Interviewer: The starting design is a 70-residue minibinder against a nuclear transport factor 2 family protein from Rhodobacterales.

Starting design: MSAEEEVEEFAEERLKEISNSKELLEAYYELADKLIKAGAWAYILKAYAIYQKALEKIRRAERGESNGSN

Target: MGPTPAAAQQVLATYYAMLADHDLYNSRGQPLGDFCAVLQQDRANFHRFGRRHPSDQFDPIFTSREARARIPSICYMASGDAALPNQLARYGSVFVYVEIIGQNGWPTGVIVHQGAG

Predicted structure:
């Protein structure tokens, strides 16, 4: 381990996911109004509940509740605009490509791109 | 048991008991949960690399391919 600048970031993992169906609601059946909360719910459905869409991919980071709890605070759209949230709101689904960024396995960013199809 | 020992036990002992991808994934989930709860995030990617190598070995065996077979 050489010098460790605080800003050194690595891609820890990437995955594709369909945000749809059960991803749109919390466990109490209430709709989630925040895109990043939906992203968190998708990983809980994938890893904890085994509720997966055919195009959903595994990721090695958000396997536990503690790891998933970080998603809402570090998630952002790569484009910086609302295109993906608007598509999700309008059509009830959106296909995304997700980059998990961090240091030494610690996730510090979850960057959401439109999925390439 | 330390995070390093948990990963070594996974690689050297636990994998010997695993014969299919479902069991392998369950074992990875258990290990990852222990590492994260211990704050040992630096070991997650190492654990995942071990998981991926084991998964490839299982898939090759399912196709009739094997390193060191014959």
């Amino acid at each position: 381990m050489g010098p460790t600048p605080a800003a050194a970031q690595q891609v820890l993992a990437t995955y594709y996911a369909m945000l749809a169906d059960h991803d749109l609601y919390n466990s109490r059946g209430q709709p989630l109004g925040d895109f990043c909360a939906v992203l968190q719910q998708d990983r809980a459905n994938f890893h904890r509940f085994g509720r997966r869409h055919p195009s959903d991919q595994f990721d090695p980071i958000f396997t536990s509740r503690e790891a998933r709890a970080r998603i809402p605070s570090i998630c952002y759209m790569a484009s910086g605009d609302a295109a993906l949230p608007n598509q999700l709101a309008r059509y009830g689904s959106v296909f995304v490509y997700v980059e998990i960024i961090g240091q030494n396995g610690w996730p510090t960013g979850v960057i959401v791109h439109q999925g390439a199809g | 048991m330390s995070a390093e020992e948990e990963v070594e036990e996974f690689a050297e002992e636990r994998l010997k008991e695993i014969s299919n991808s479902k069991e392998l994934l369950e074992a990875y989930y258990e290990l990852a949960d222990k590492l994260i709860k211990a704050g040992a995030w630096a070991y997650i990617l190492k654990a995942y690399a071990i998981y991926q190598k084991a998964l490839e070995k299982i898939r090759r065996a399912e196709r009739g391919e094997s390193n060191g077979s014959n």

How does it sit?

Designer: All structures and binding effects here are computed, and none is measured. On the binder's second helix, Leu25, Tyr28 and Tyr29 gather around target Phe58, while Asp33 and Lys37 lie by target Glu66. On its third helix, Trp41 rests against the target's Ala67 and Gly105 to Pro107, Leu45 meets target Leu12, and Tyr48 covers target Phe58 and Pro60.

Interviewer: What does the binder mutation Glu26Asp do?

Designer: It is predicted to strengthen binding and becomes the running best. This second-helix side chain gets shorter but keeps its charge. Neither version holds a contact with the target, so the interface doesn't explain the gain.

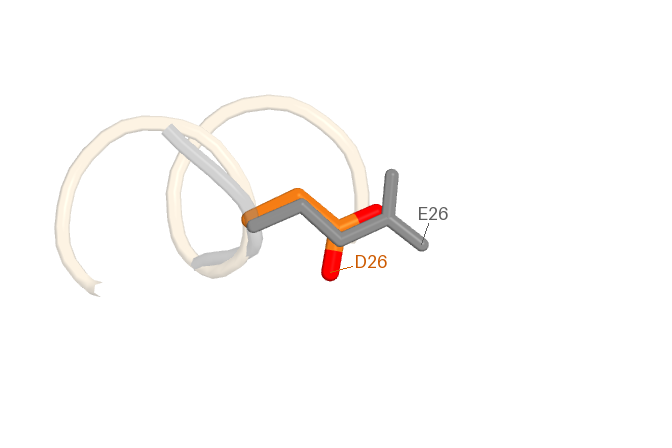
Glu26Asp, old side chain gray and new orange, with no target residue (blue in other close-ups) near enough to draw. Dashes in these pictures mark polar contacts in a single prediction; the text counts only contacts that most of the models share.

Interviewer: And Ile36Tyr?

Designer: That variant ranks far lower. Ile36, on the second helix, only grazes target Ile61, Thr63, Ser64, Glu66 and Ala67. With tyrosine the binder cannot be placed reliably, which suggests too little room for a ring.

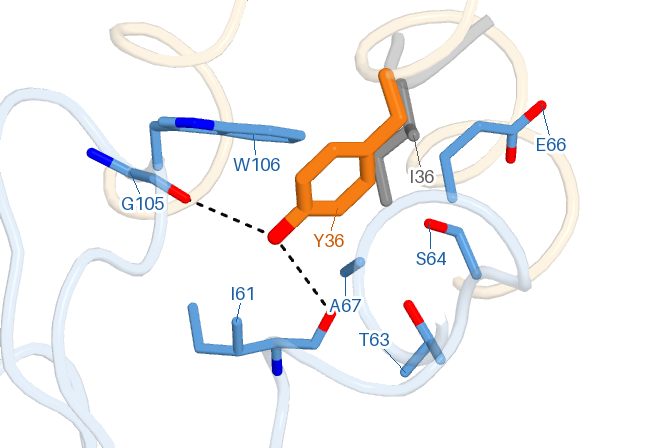
Ile36Tyr beside target Ile61, Thr63, Ser64, Glu66 and Ala67.

Interviewer: What about Tyr28Glu with Ala42Pro?

Designer: Predicted binding is weaker. Glu28 still touches target Phe58 but loses tyrosine's packing and hydrogen bond with target Pro60. On the third helix, proline lacks an amide hydrogen, and alanine's backbone hydrogen bond to target Asn104 disappears. The binder also shifts, and either mutation could be responsible.

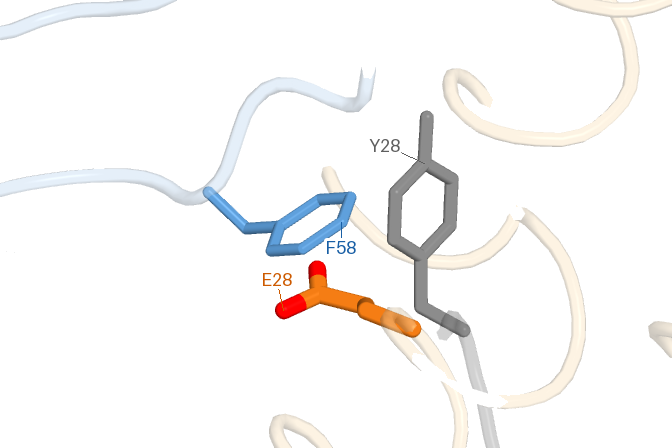
Tyr28Glu near target Phe58, with the old binder overlaid on the new pose.

Interviewer: How does Leu25Asp fare?

Designer: It is far less likely to bind, by the model. Leucine lies against target Phe58, whereas aspartate leaves no convincing binding arrangement. A short, charged group is probably a poor partner for that nonpolar ring.

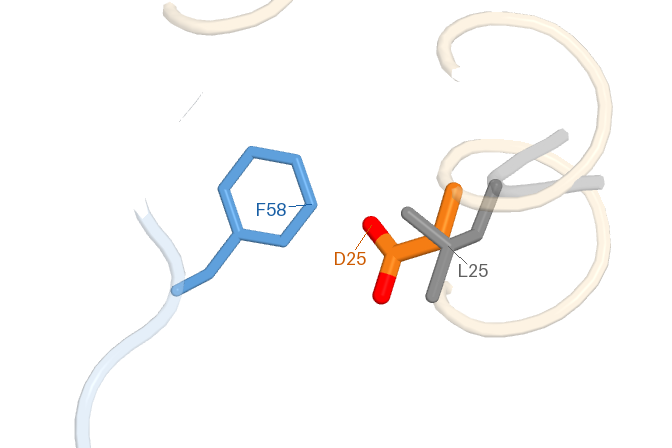
Leu25Asp next to target Phe58.

Interviewer: Suppose Tyr29Glu and Leu45Met come together?

Designer: They bring a large predicted loss. Tyr29 hydrogen-bonds to target His47 and nestles against it, Phe58 and Thr63, while binder Leu45 touches target Leu12. The variant's placement is uncertain. Losing the ring is a plausible cause, but methionine's share can't be separated.

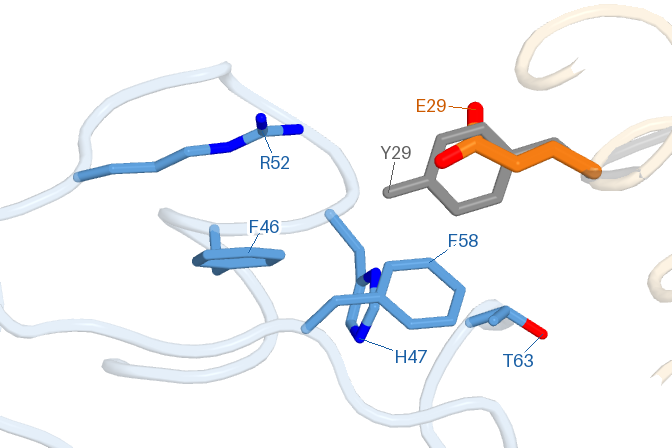
Tyr29Glu overlaid on the earlier pose, with target His47, Phe58 and Thr63.

Interviewer: And Leu25Gln?

Designer: Predicted binding is much weaker. Leucine's contact with target Phe58 gives way to an unsettled complex. Glutamine is neutral, so polarity even without charge seems unwelcome here.

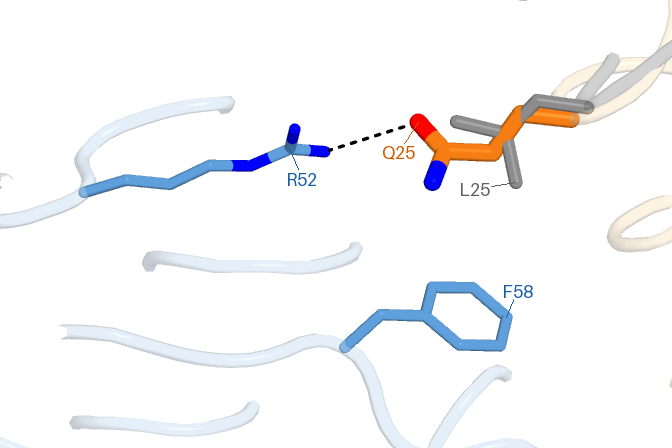
Leu25Gln with target Arg52 and Phe58.

Interviewer: What happens with Asn20Ser plus Ala42Gln?

Designer: The pair ranks higher, and both join Glu26Asp in the running best. Binder position 20 is in a loop with no lasting target contact either way, and Gln42 keeps alanine's backbone bond to target Asn104. The contacts reveal neither the reason nor which mutation helps.

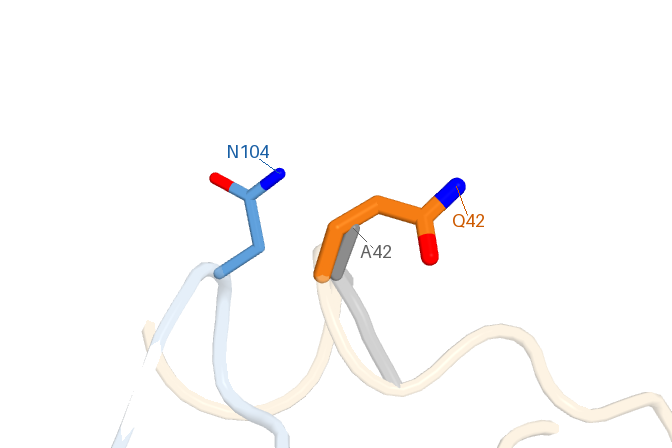
Ala42Gln beside target Asn104.

Interviewer: What does Glu6Leu change?

Designer: Predicted binding is about level, so the running best stands. Neither side chain engages the target from this first-helix position, which may be why removing the charge matters little.

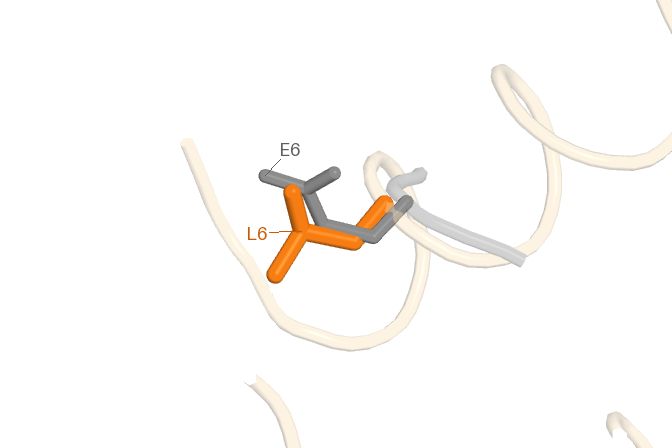
Glu6Leu, with no target residue close enough to show.

Interviewer: How about Tyr29Phe?

Designer: It is predicted to weaken binding greatly. Only the hydroxyl goes, yet the binder no longer has a dependable position. That points to the hydrogen bond with target His47 being important, beyond the ring's packing.

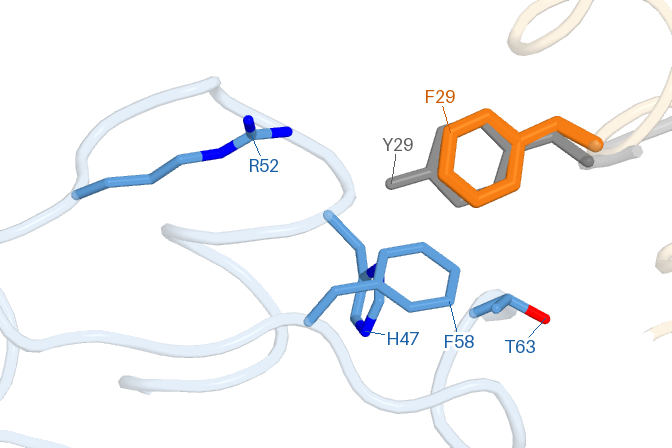
Tyr29Phe overlaid on the earlier pose, among target His47, Arg52, Phe58 and Thr63.

Interviewer: And Trp41His?

Designer: This one ranks far below the running best. Tryptophan spans target Ala67, Gly105, Trp106 and Pro107, while histidine reaches only Gly105 and Trp106. The smaller, more polar ring probably covers too little, despite a new contact between binder Ile36 and target Ser64.

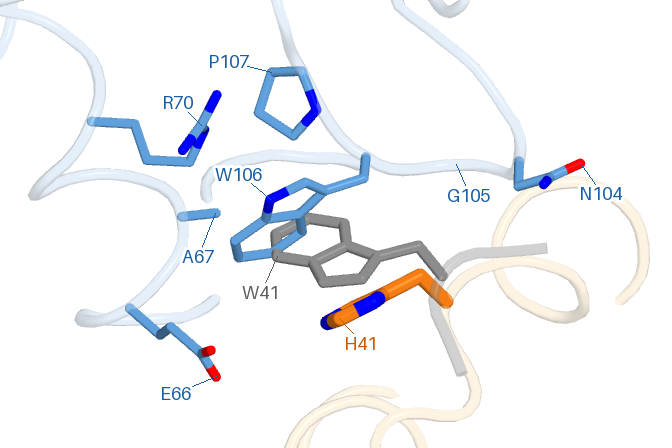
Trp41His facing target Ala67, Gly105, Trp106 and Pro107.

Interviewer: Where does Ile36Glu land?

Designer: It is a predicted loss. Where isoleucine only brushes the surface, glutamate hydrogen-bonds to target Ser64, but also brings negative charge near target Glu66. Binder Tyr28 loses its bond to the backbone of target Pro60, and binder Trp41 rearranges its contacts. Repulsion and these changes may outweigh the new bonding.

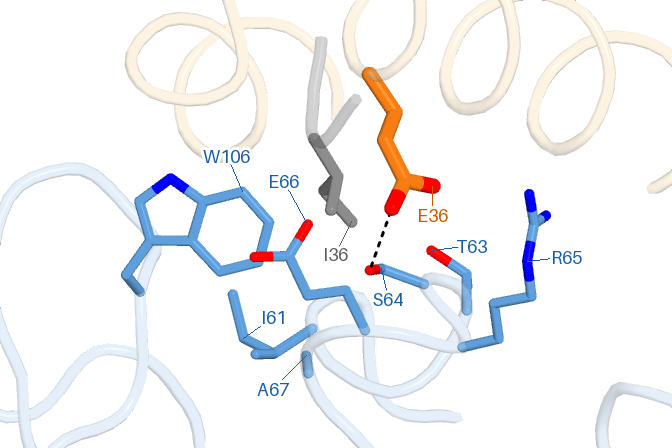
Ile36Glu near target Ser64, Arg65, Glu66 and Ala67.

Interviewer: What of Leu25Ala with Ile36Phe?

Designer: By the model, that variant is much less likely to bind, and no clear docking emerges. Alanine offers target Phe58 less surface than leucine, and phenylalanine may crowd the spot isoleucine skims. Neither effect is isolated.

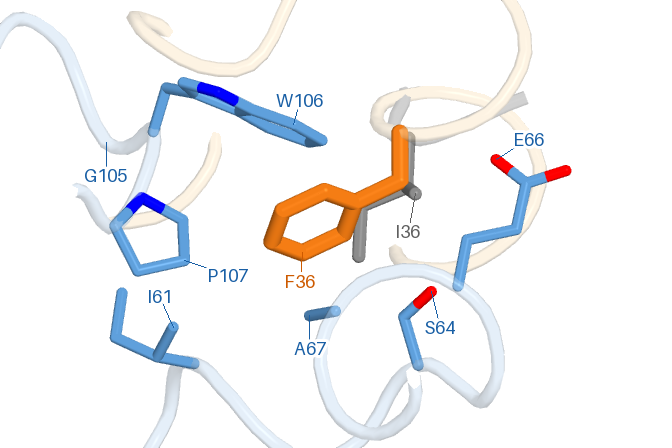
Ile36Phe among target Ile61, Ser64, Glu66, Ala67 and Trp106.

Interviewer: And Tyr28Ser?

Designer: Predicted binding falls steeply. Tyrosine lies across target Phe58 and Pro60 and hydrogen-bonds to the latter's backbone, whereas with serine the binder's position is in doubt. Serine has a hydroxyl too, but presumably lacks the reach and packing surface.

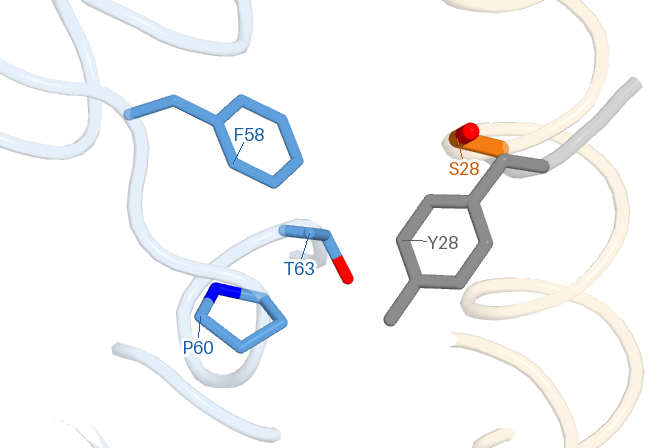
Tyr28Ser overlaid on the earlier pose, with target Phe58, Pro60 and Thr63.

Interviewer: How does Gln42Phe compare?

Designer: It ranks far lower. The backbone bond to target Asn104 survives, and the ring adds packing against that residue, so the contacts don't account for the loss. A large nonpolar group may suit this polar neighbour poorly.

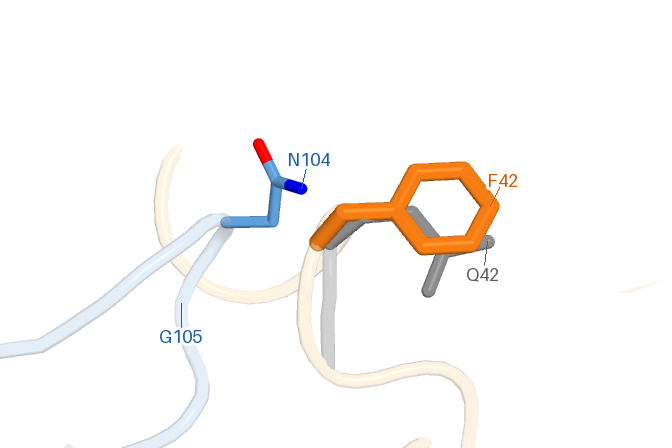
Gln42Phe beside target Asn104 and Gly105.

Interviewer: What about Ile36Val?

Designer: That gives a predicted gain and enters the running best. Valine, one carbon smaller, settles against target Glu66 and Ala67, where isoleucine makes only glancing contact. A compact branched side chain may let the helix seat more snugly.

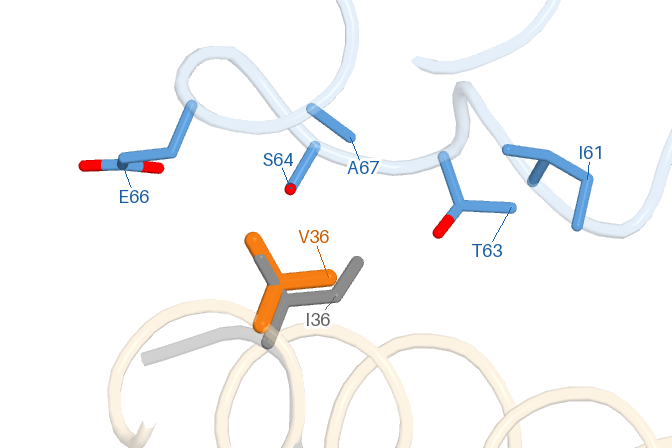
Ile36Val with target Ile61, Thr63, Ser64, Glu66 and Ala67.

Interviewer: And Leu25Ile together with Gln42Leu?

Designer: They are predicted to weaken binding. Ile25 still meets target Phe58. Gln42 only skims target Asn104 in the running best, while Leu42 presses against it and makes the backbone bond, and binder Leu45 gains contact with target Gly105. These contacts explain neither the loss nor which mutation causes it.

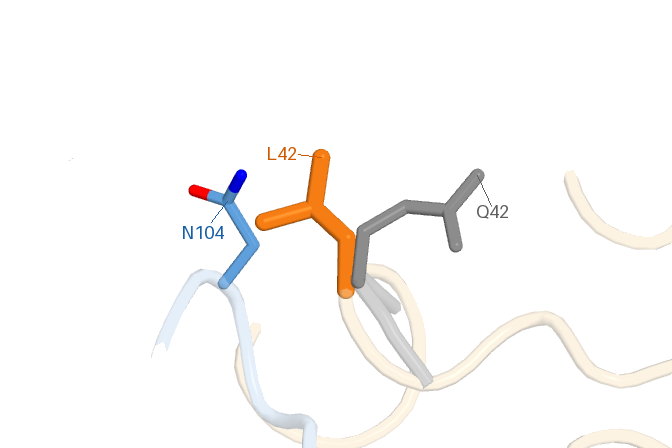
Gln42Leu next to target Asn104.

Interviewer: What do Leu25Met and Tyr48Ala do?

Designer: Predicted binding is far weaker. Met25 only brushes target Arg52 and Phe58, and Ala48 keeps target Pro60 but loses Phe58. Binder Val36 and Lys37 also lose their respective contacts with target Ala67 and Glu66. Uncovering target Phe58 is a likely cause, though the mutations can't be weighed separately.

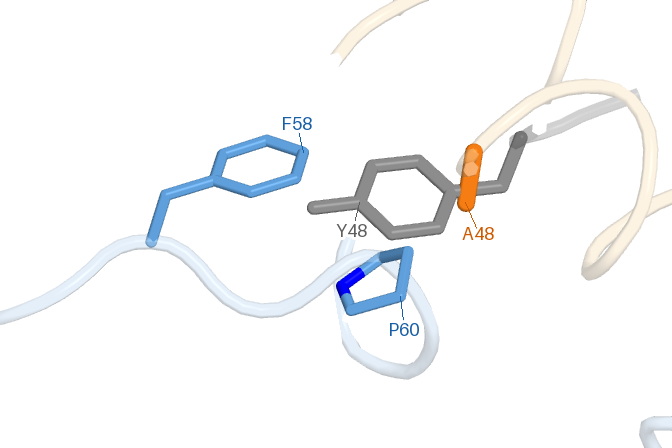
Tyr48Ala facing target Phe58 and Pro60.

Interviewer: Which design is best overall?

Designer: The one carrying Asn20Ser, Glu26Asp, Ile36Val and Ala42Gln. It ranks far above the start, with a confidently predicted interface.

Final design: MSAEEEVEEFAEERLKEISSSKELLDAYYELADKLVKAGAWQYILKAYAIYQKALEKIRRAERGESNGSN

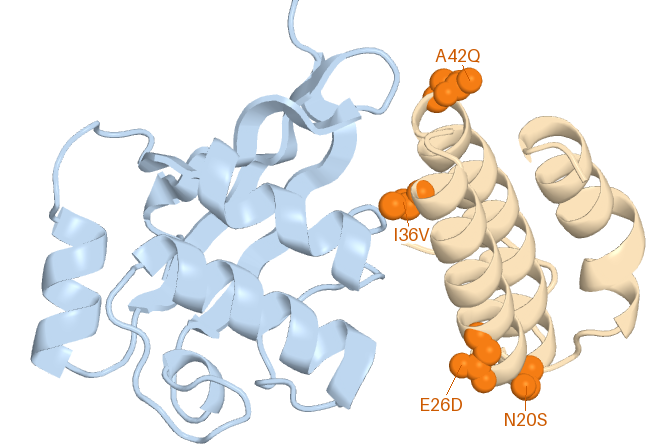
The final complex, target pale blue and binder pale orange, with side chains that differ from the start as orange spheres.

Interviewer: So what does this target want from a binder?

Designer: The predictions favor nonpolar and aromatic cover around target Phe58, supplied by binder Leu25, Tyr28 and Tyr29, with the tyrosines also hydrogen-bonding to the target's Pro60 backbone and His47. They favor the broad ring of binder Trp41 across target Ala67 and Gly105 to Pro107, and a compact valine at binder position 36. Binder Leu45 and Tyr48 add packing, though they change only in paired mutations, so their importance is less certain. Binder Asp26 and the Ser20 and Gln42 pair are favored for reasons the contacts leave open.

In the binder, the predictions argue against polar residues at 25, rings or negative charge at 36, phenylalanine at 42, shrinking Tyr28 or Trp41, and removing the hydroxyl of Tyr29.